Mutating a minibinder against endoribonuclease L-PSP

The surface this binder covered on endoribonuclease L-PSP, from Actinomycetes, was the face of a beta sheet and the loops around it. Hydrophobic side chains lay across that face, interspersed with charged ones.

The target sequence: MTAVSGAPRPERVTAENDWYSPAGIALGVRVGDLVFTSGQAPVDEHGVTVGRGDFEAQARRALTNLATVLDNAGSGLGHVVKATVFVTDIARHQDAFAALRAQYFTAHAFAESFVEVSSLADPDWLIEIEAVGVVA

The starting minibinder, 63 residues long: SRRLYLRFSFRDGDVYIAVFSNDDYDLYIILERDGDRLIVYTFLYDKDGNLVFEITRIVRVRQ

A model of the two together, with the target as the first chain:
């Protein structure tokens, strides 16, 4: 993260029970009217992985964490302009994620990159989601 | 708050670029595959062309 003199200062997004605080990672950063989230993993409020081996449970948790970060920044899932979704197995999980996308984002349209990765920071994470949103 | 509009996107092999704009900003999101890595660049420029914010993220992918 790099700020230029005279530009809006990046402001850390916070939460009452910050699940990334033990790792020293910000949940996201607000720059002017824009929110840039860190990748949201399927972790509980203590940073502990949930839904091990269960893609739907993990995707729901990652989406809920993402929504919380965006909401706390004054944005929301309905104000996302771009999301990048990292999964460990597109072929296995793409249909389940498509259904959850429709459930969580409803009719809201945004640009999405859906990417297969070999591993995430925790080998038990099947999914991680980062997004750029606009403050409402 | 001002909605960002997708101005264009482009994909050629290992590179994907999406550019979003409104009256205040130009936002570039670039995904680039480099061997066993995928590099995700985010660049935010103001309308004077100044870089006001950036993030680079690297994830591992299969070659």
């Amino acid at each position: 993260m790099t700020a230029v003199s005279g530009a809006p200062r990046p402001e850390r997004v916070t939460a009452e029970n910050d699940w990334y605080s033990p790792a020293g990672i910000a949940l996201g950063v607000r720059v002017g009217d824009l929110v840039f989230t860190s990748g949201q993993a399927p972790v509980d409020e203590h940073g502990v992985t949930v839904g091990r081996g269960d893609f739907e449970a993990q995707a729901r948790r990652a989406l809920t964490n993402l929504a919380t970060v965006l909401d706390n920044a004054g944005s929301g899932l309905g104000h996302v302009v771009k999301a990048t979704v990292f999964v460990t197995d597109i072929a296995r999980h793409q249909d389940a994620f498509a259904a959850l996308r429709a459930q969580y984002f409803t009719a809201h349209a945004f640009a999405e990159s859906f990417v297969e990765v070999s591993s995430l920071a925790d080998p038990d994470w099947l999914i991680e989601i980062e997004a750029v949103g606009v403050v409402a | 708050s001002r909605r960002l509009y997708l101005r264009f996107s482009f994909r050629d092999g290992d590179v994907y670029i999406a550019v979003f704009s409104n009256d205040d900003y130009d936002l570039y999101i670039i995904l680039e595959r480099d061997g066993d890595r995928l590099i995700v660049y985010t660049f935010l420029y103001d309308k004077d062309g100044n870089l006001v914010f950036e993030i680079t993220r690297i994830v591992r992918v299969r070659q």

In the starting model, the binder's strands covered the target's Leu34, Phe36 and Phe86, while binder arginines paired with the target's Glu116, Glu128 and Glu130. All structures and binding outcomes here were computed, and none was measured. At each step a script mutated the incumbent, the best design so far, and the mutations were carried forward only if predicted binding improved.

Step 1, Leu38→Val, was predicted to bind worse. From the binder's fourth strand, leucine had rested against the target's Val115, which valine only grazed. The shorter side chain probably lacked the reach.

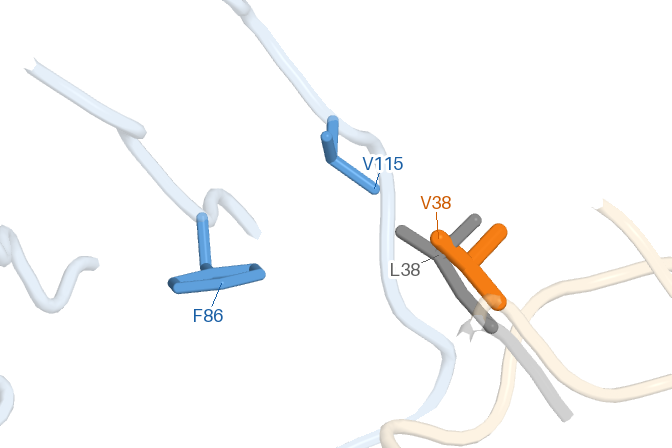
Leu38→Val beside target Phe86 and Val115, with the old side chain gray, the new one orange and target residues blue. Dashes in these pictures mark polar contacts in a single prediction; the description keeps to bonds found in a majority of the models.

In step 2, Glu54→Phe was predicted to bind far worse. This fifth-strand glutamate had no steady contact with the target, yet the variant could not be placed with confidence. The contacts did not explain why.

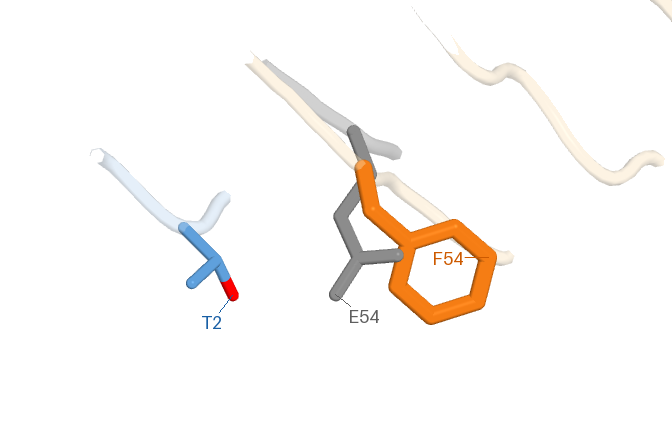
Glu54→Phe, overlaid on the earlier pose near target Thr2.

Step 3 combined Leu4→Trp + Arg57→Thr + Val61→Arg and was predicted to bind far worse. The binder's loop residues Leu4 and Val61 had covered target hydrophobics, while Arg57 had formed salt bridges with the target's Glu128 and Glu130. No reliable pose emerged, and added bulk, lost charge pairing or a new charge could each have been responsible.

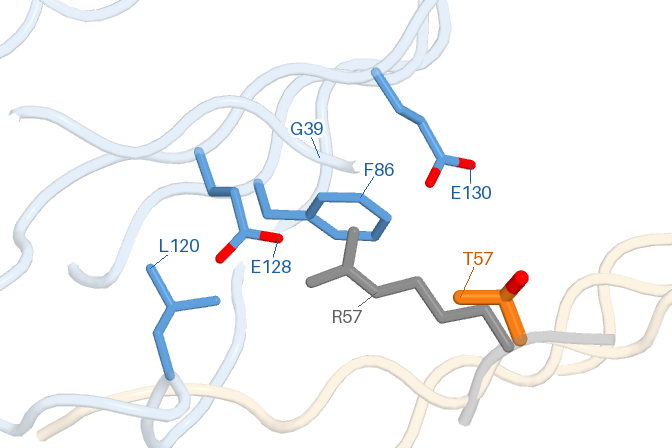
Arg57→Thr, overlaid on the earlier pose near target Phe86, Glu128 and Glu130.

With Arg60→Ile in step 4, predicted binding was much worse. The fifth-strand arginine had hydrogen-bonded through its backbone to the target's Ser118. Isoleucine has the same backbone groups, so that contact alone did not account for the loss of a dependable pose.

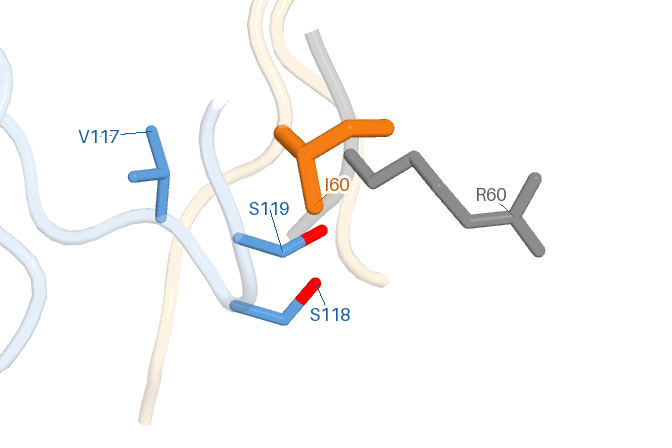
Arg60→Ile, overlaid on the earlier pose near target Val117, Ser118 and Ser119.

Step 5, Leu4→Tyr + Tyr25→Ser + Arg62→Ile, was predicted to bind far worse. The binder's Leu4 and Tyr25 had leaned on the target's Leu34, and its Arg62 had paired with the target's Glu116. The mutations put both packing and a salt bridge at risk, but the modelled complex was too uncertain to show which mattered.

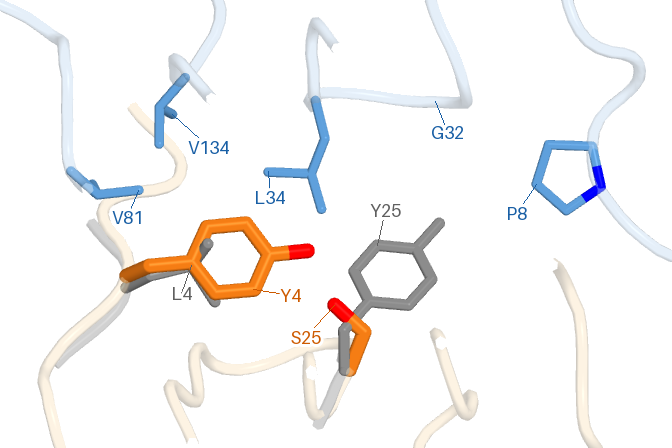
Leu4→Tyr + Tyr25→Ser, overlaid on the earlier pose near target Leu34, Val81 and Val134.

Ile29→Met + Leu31→Phe + Arg57→Gln, in step 6, made predicted binding far worse. On the binder's third strand, Ile29 had lain against the target's Lys82, and Leu31 had only brushed the surface. The variant's placement was unreliable. Neutral glutamine could not keep the salt bridges of binder Arg57, a plausible cause that this step did not isolate.

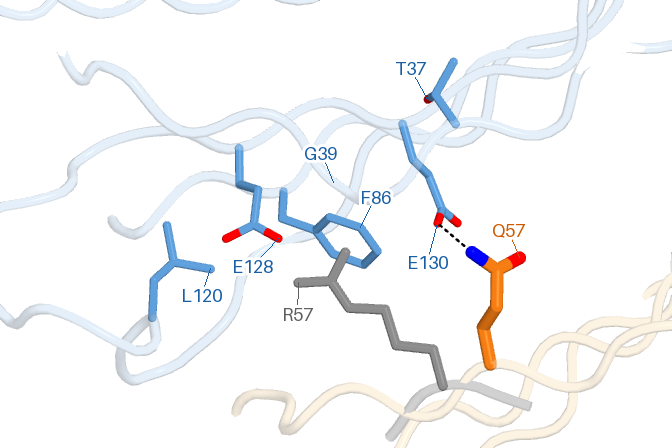
Arg57→Gln near target Phe86, Glu128 and Glu130.

Step 7 made Phe20→Leu, which was predicted to bind much worse. The ring on the binder's second strand had contacted the target's Lys82 and Ala111, whereas leucine met the target's Val81 instead. A broad aromatic face probably suited the lysine's long hydrocarbon stem better.

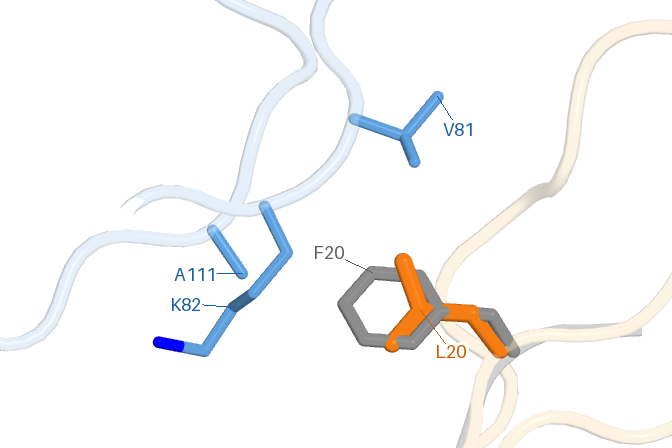
Phe20→Leu among target Val81, Lys82 and Ala111.

For step 8, Leu4→Tyr + Leu38→Val + Glu54→Asp, the prediction was far worse binding, with no trustworthy pose. Valine at binder position 38 had cost less on its own. That suggested further harm from the aspartate, or from fitting tyrosine where Leu4 had nestled among the target's Leu34, Val81 and Val134.

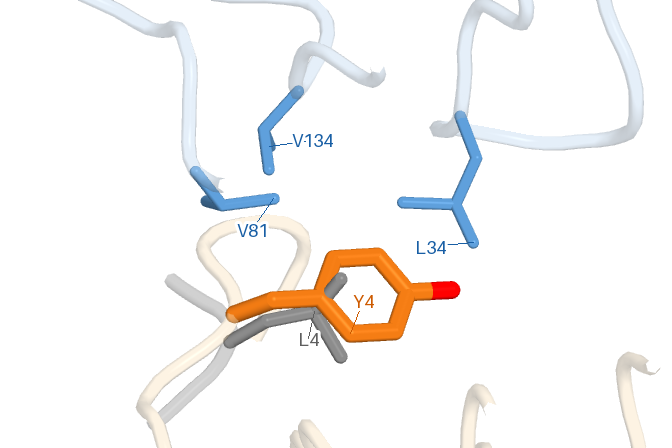
Leu4→Tyr, overlaid on the earlier pose near target Leu34, Val81 and Val134.

Step 9, Val59→Tyr, was predicted to bind better and became the incumbent. On the fifth strand, tyrosine kept valine's contacts with the target's Phe86 and Val117, reached its Leu120 and hydrogen-bonded to its Glu128. Binder Arg57 gave up its salt bridge to that glutamate and settled against target Glu130, while binder Leu38 gained contact with target Phe86. A ring tipped with a hydroxyl seemed well matched to a hydrophobic patch bordered by an acid.

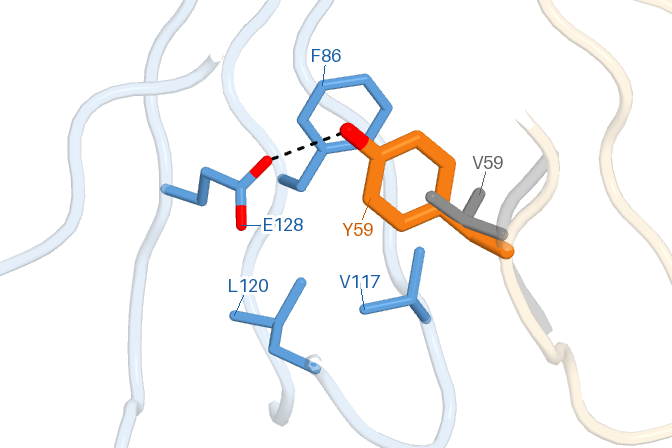
Val59→Tyr among target Phe86, Val117, Leu120 and Glu128.

Ser9→Val, in step 10, was predicted to bind far worse than the new incumbent. Neither side chain on the first strand made steady contact with the target. The binder's Leu27 lost touch with the target's Val132, however, which hinted at an indirect effect on how the sheet sat.

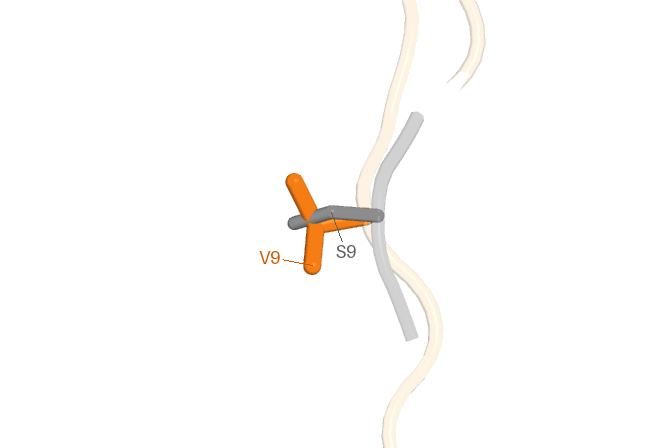
Ser9→Val, with no target residue close enough to be drawn.

Step 11 brought Arg2→Trp + Leu4→Trp + Leu27→Met, and much worse predicted binding. The binder's Arg2 had skimmed the target, Leu4 had touched target Leu34 and Val81, and Leu27 had covered target Phe36 and Val132. The tryptophans may have crowded the loop, though without a credible pose the methionine could not be ruled out.

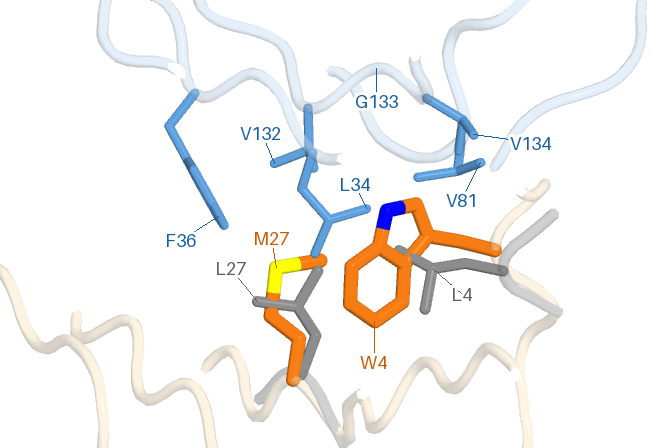
Leu4→Trp + Leu27→Met, overlaid on the earlier pose near target Leu34, Phe36, Val81 and Val132.

In step 12, Arg60→Lys was predicted to bind about as well, so the incumbent stayed. Lysine preserved the backbone hydrogen bonding to the target's Ser118. Set beside the isoleucine result, this suggested that a long, flexible, positive side chain suited the position, even though the contact ran through the backbone.

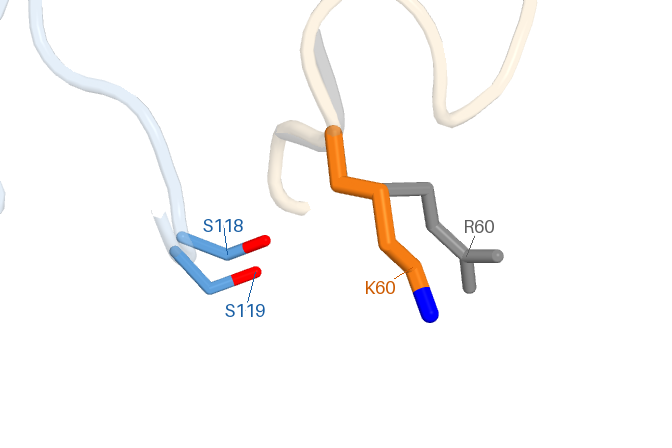
Arg60→Lys beside target Ser118 and Ser119.

Step 13, Leu44→Asn, was predicted to bind far worse. This fourth-strand leucine had sat on the target's Val31, Leu34 and Phe36, and the variant found no convincing pose. A polar amide was probably a poor partner for such an oily patch.

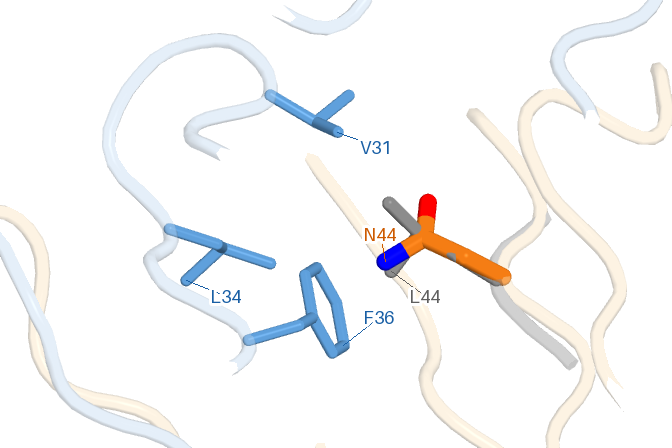
Leu44→Asn, overlaid on the earlier pose near target Val31, Leu34 and Phe36.

With Tyr25→Ile in step 14, the design was predicted to bind much worse. The third-strand tyrosine had lain against the target's Leu34, and its replacement left the pose uncertain. Isoleucine is hydrophobic too, so the ring's shape or reach may have mattered.

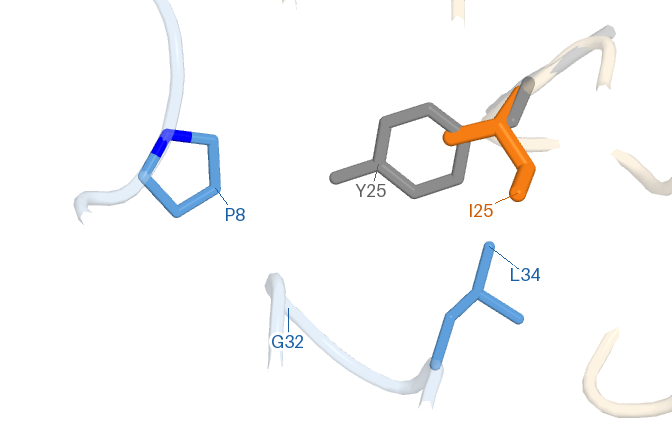
Tyr25→Ile, overlaid on the earlier pose near target Pro8, Gly32 and Leu34.

Step 15 tried Leu4→Met + Leu38→Phe + Val52→Met, and predicted binding was far worse. Each new side chain kept its predecessor's partners, and binder Met52 also reached the target's Pro8. The contacts offered no explanation for the drop.

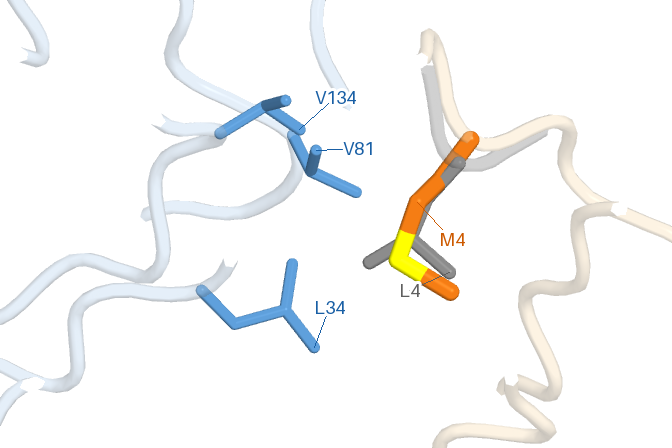
Leu4→Met near target Leu34, Val81 and Val134.

Leu4→Pro + Phe53→Leu + Arg60→Lys, in step 16, was predicted to bind better, and all three mutations entered the incumbent. Proline still met the target's Leu34 and Val81, and lysine held the backbone link to its Ser118. On the fifth strand, Leu53 kept target Phe36 but let go of target Met1, Val29 and Val31. Meanwhile the binder's Arg3 gained contact with target Val81 and hydrogen bonds to the target backbone at Val80 and Ala109. Proline may have stiffened the loop and positioned that arginine, but no single mutation could be credited.

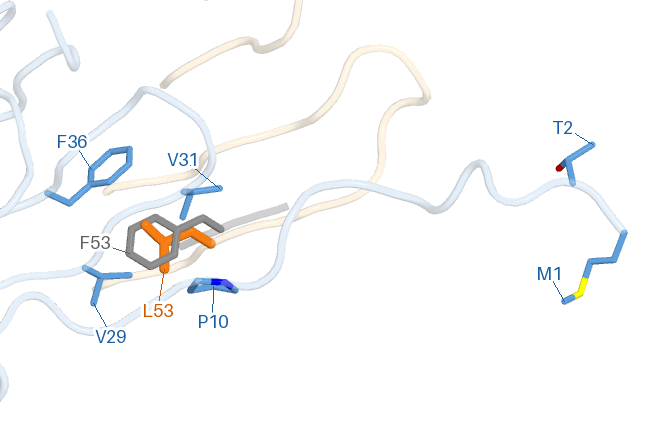
Phe53→Leu near target Met1, Val29, Val31 and Phe36.

Step 17, Leu31→Phe + Glu32→Asp + Thr42→His, left predicted binding about the same and was not kept. The binder's Phe31 pressed against the target's Thr84, Ser113 and Val115, which leucine had only grazed. Binder His42 retained target Phe36, and binder position 32 still had no steady partner. Gains elsewhere, including a salt bridge from binder Arg2 to target Asp33, came with binder Leu38 leaving target Phe86. Added contact did not guarantee a better prediction.

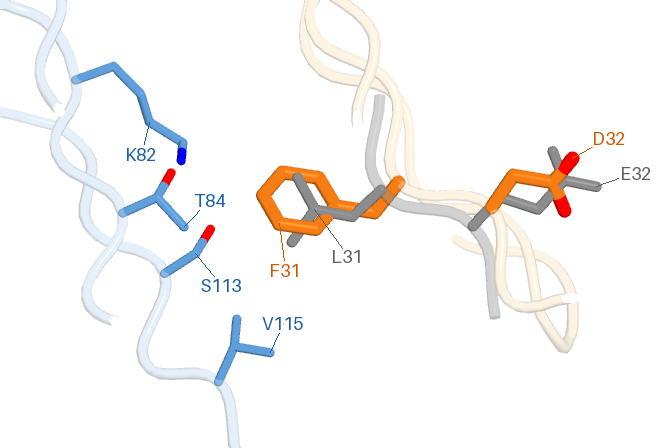
Leu31→Phe + Glu32→Asp near target Thr84, Ser113 and Val115.

In step 18, Arg3→Tyr + Pro4→Asp + Val61→Asn was predicted to bind far worse. Tyrosine kept the target's Val134 but lost arginine's hydrogen bonds, aspartate made no lasting contact, and asparagine came off the target's Val117. The loops at both ends of the binder appeared to loosen their hold, although their contributions could not be separated.

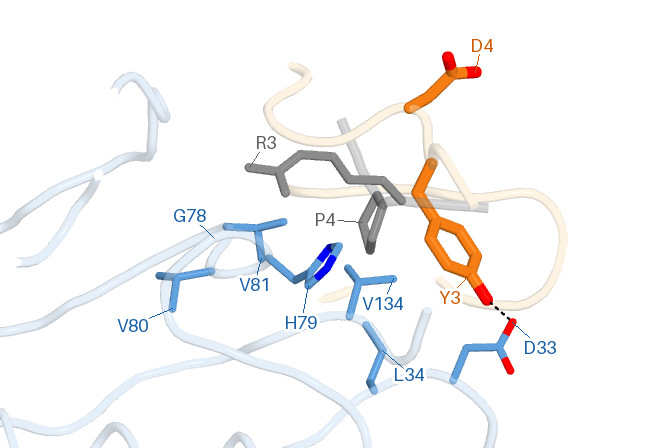
Arg3→Tyr + Pro4→Asp near target Leu34, Val80, Val81 and Val134.

Ala18→Glu, in step 19, was predicted to bind much like the incumbent, which stayed. Where the second-strand alanine had made no steady contact, glutamate lay against the target's Lys82 and formed a salt bridge with it. The cost of stripping water from those charges, or binder Leu38's lost contact with target Phe86, may have cancelled any gain.

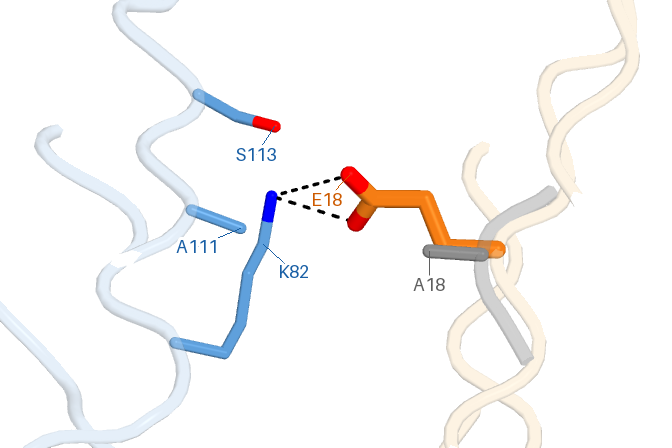
Ala18→Glu near target Lys82, Ala111 and Ser113.

The best design overall came from step 16 and carried Leu4→Pro + Phe53→Leu + Val59→Tyr + Arg60→Lys. It was predicted to bind far better than the starting design, with a confidently modelled interface.

Its sequence: SRRPYLRFSFRDGDVYIAVFSNDDYDLYIILERDGDRLIVYTFLYDKDGNLVLEITRIYKVRQ

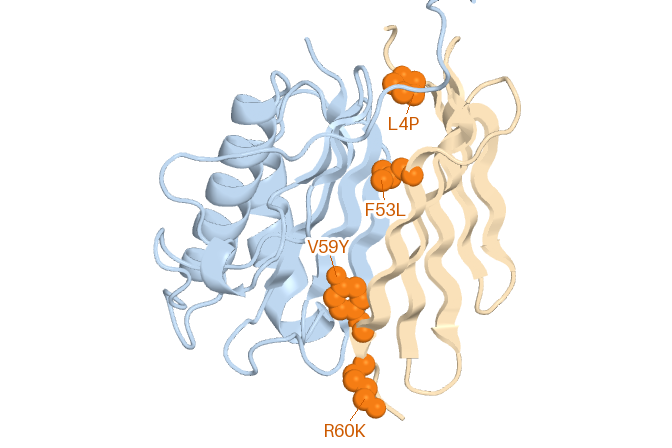
The whole final complex, with the target pale blue, the binder pale orange and the side chains that differ from the start as orange spheres.

The predictions favored hydrophobic cover for the target's Leu34 and Phe36 patch, supplied by the binder's Pro4, Tyr25, Leu27, Leu44 and Leu53, and for the target's Phe86, supplied in part by binder Leu38 and Val40. They preferred aromatic rings at binder positions 20, 25 and 59. Tyr59, which joined packing to a hydrogen bond with target Glu128, was the only gain traced to a single mutation. Among polar contacts, the favored design kept binder Arg3 against the target backbone, binder Arg57 and Arg62 paired with target Glu130 and Glu116, and a backbone link to target Ser118 from binder position 60, where lysine or arginine served.

The predictions went against a polar amide at binder position 44, a shorter side chain at 38, aliphatic replacements for the rings at 20 and 25, and isoleucine at 60. Large aromatics at position 4 and removal of the charge at 57 also fared badly, though only combinations were tried. Binder positions 9 and 54 were best left polar, even without a steady partner on the target.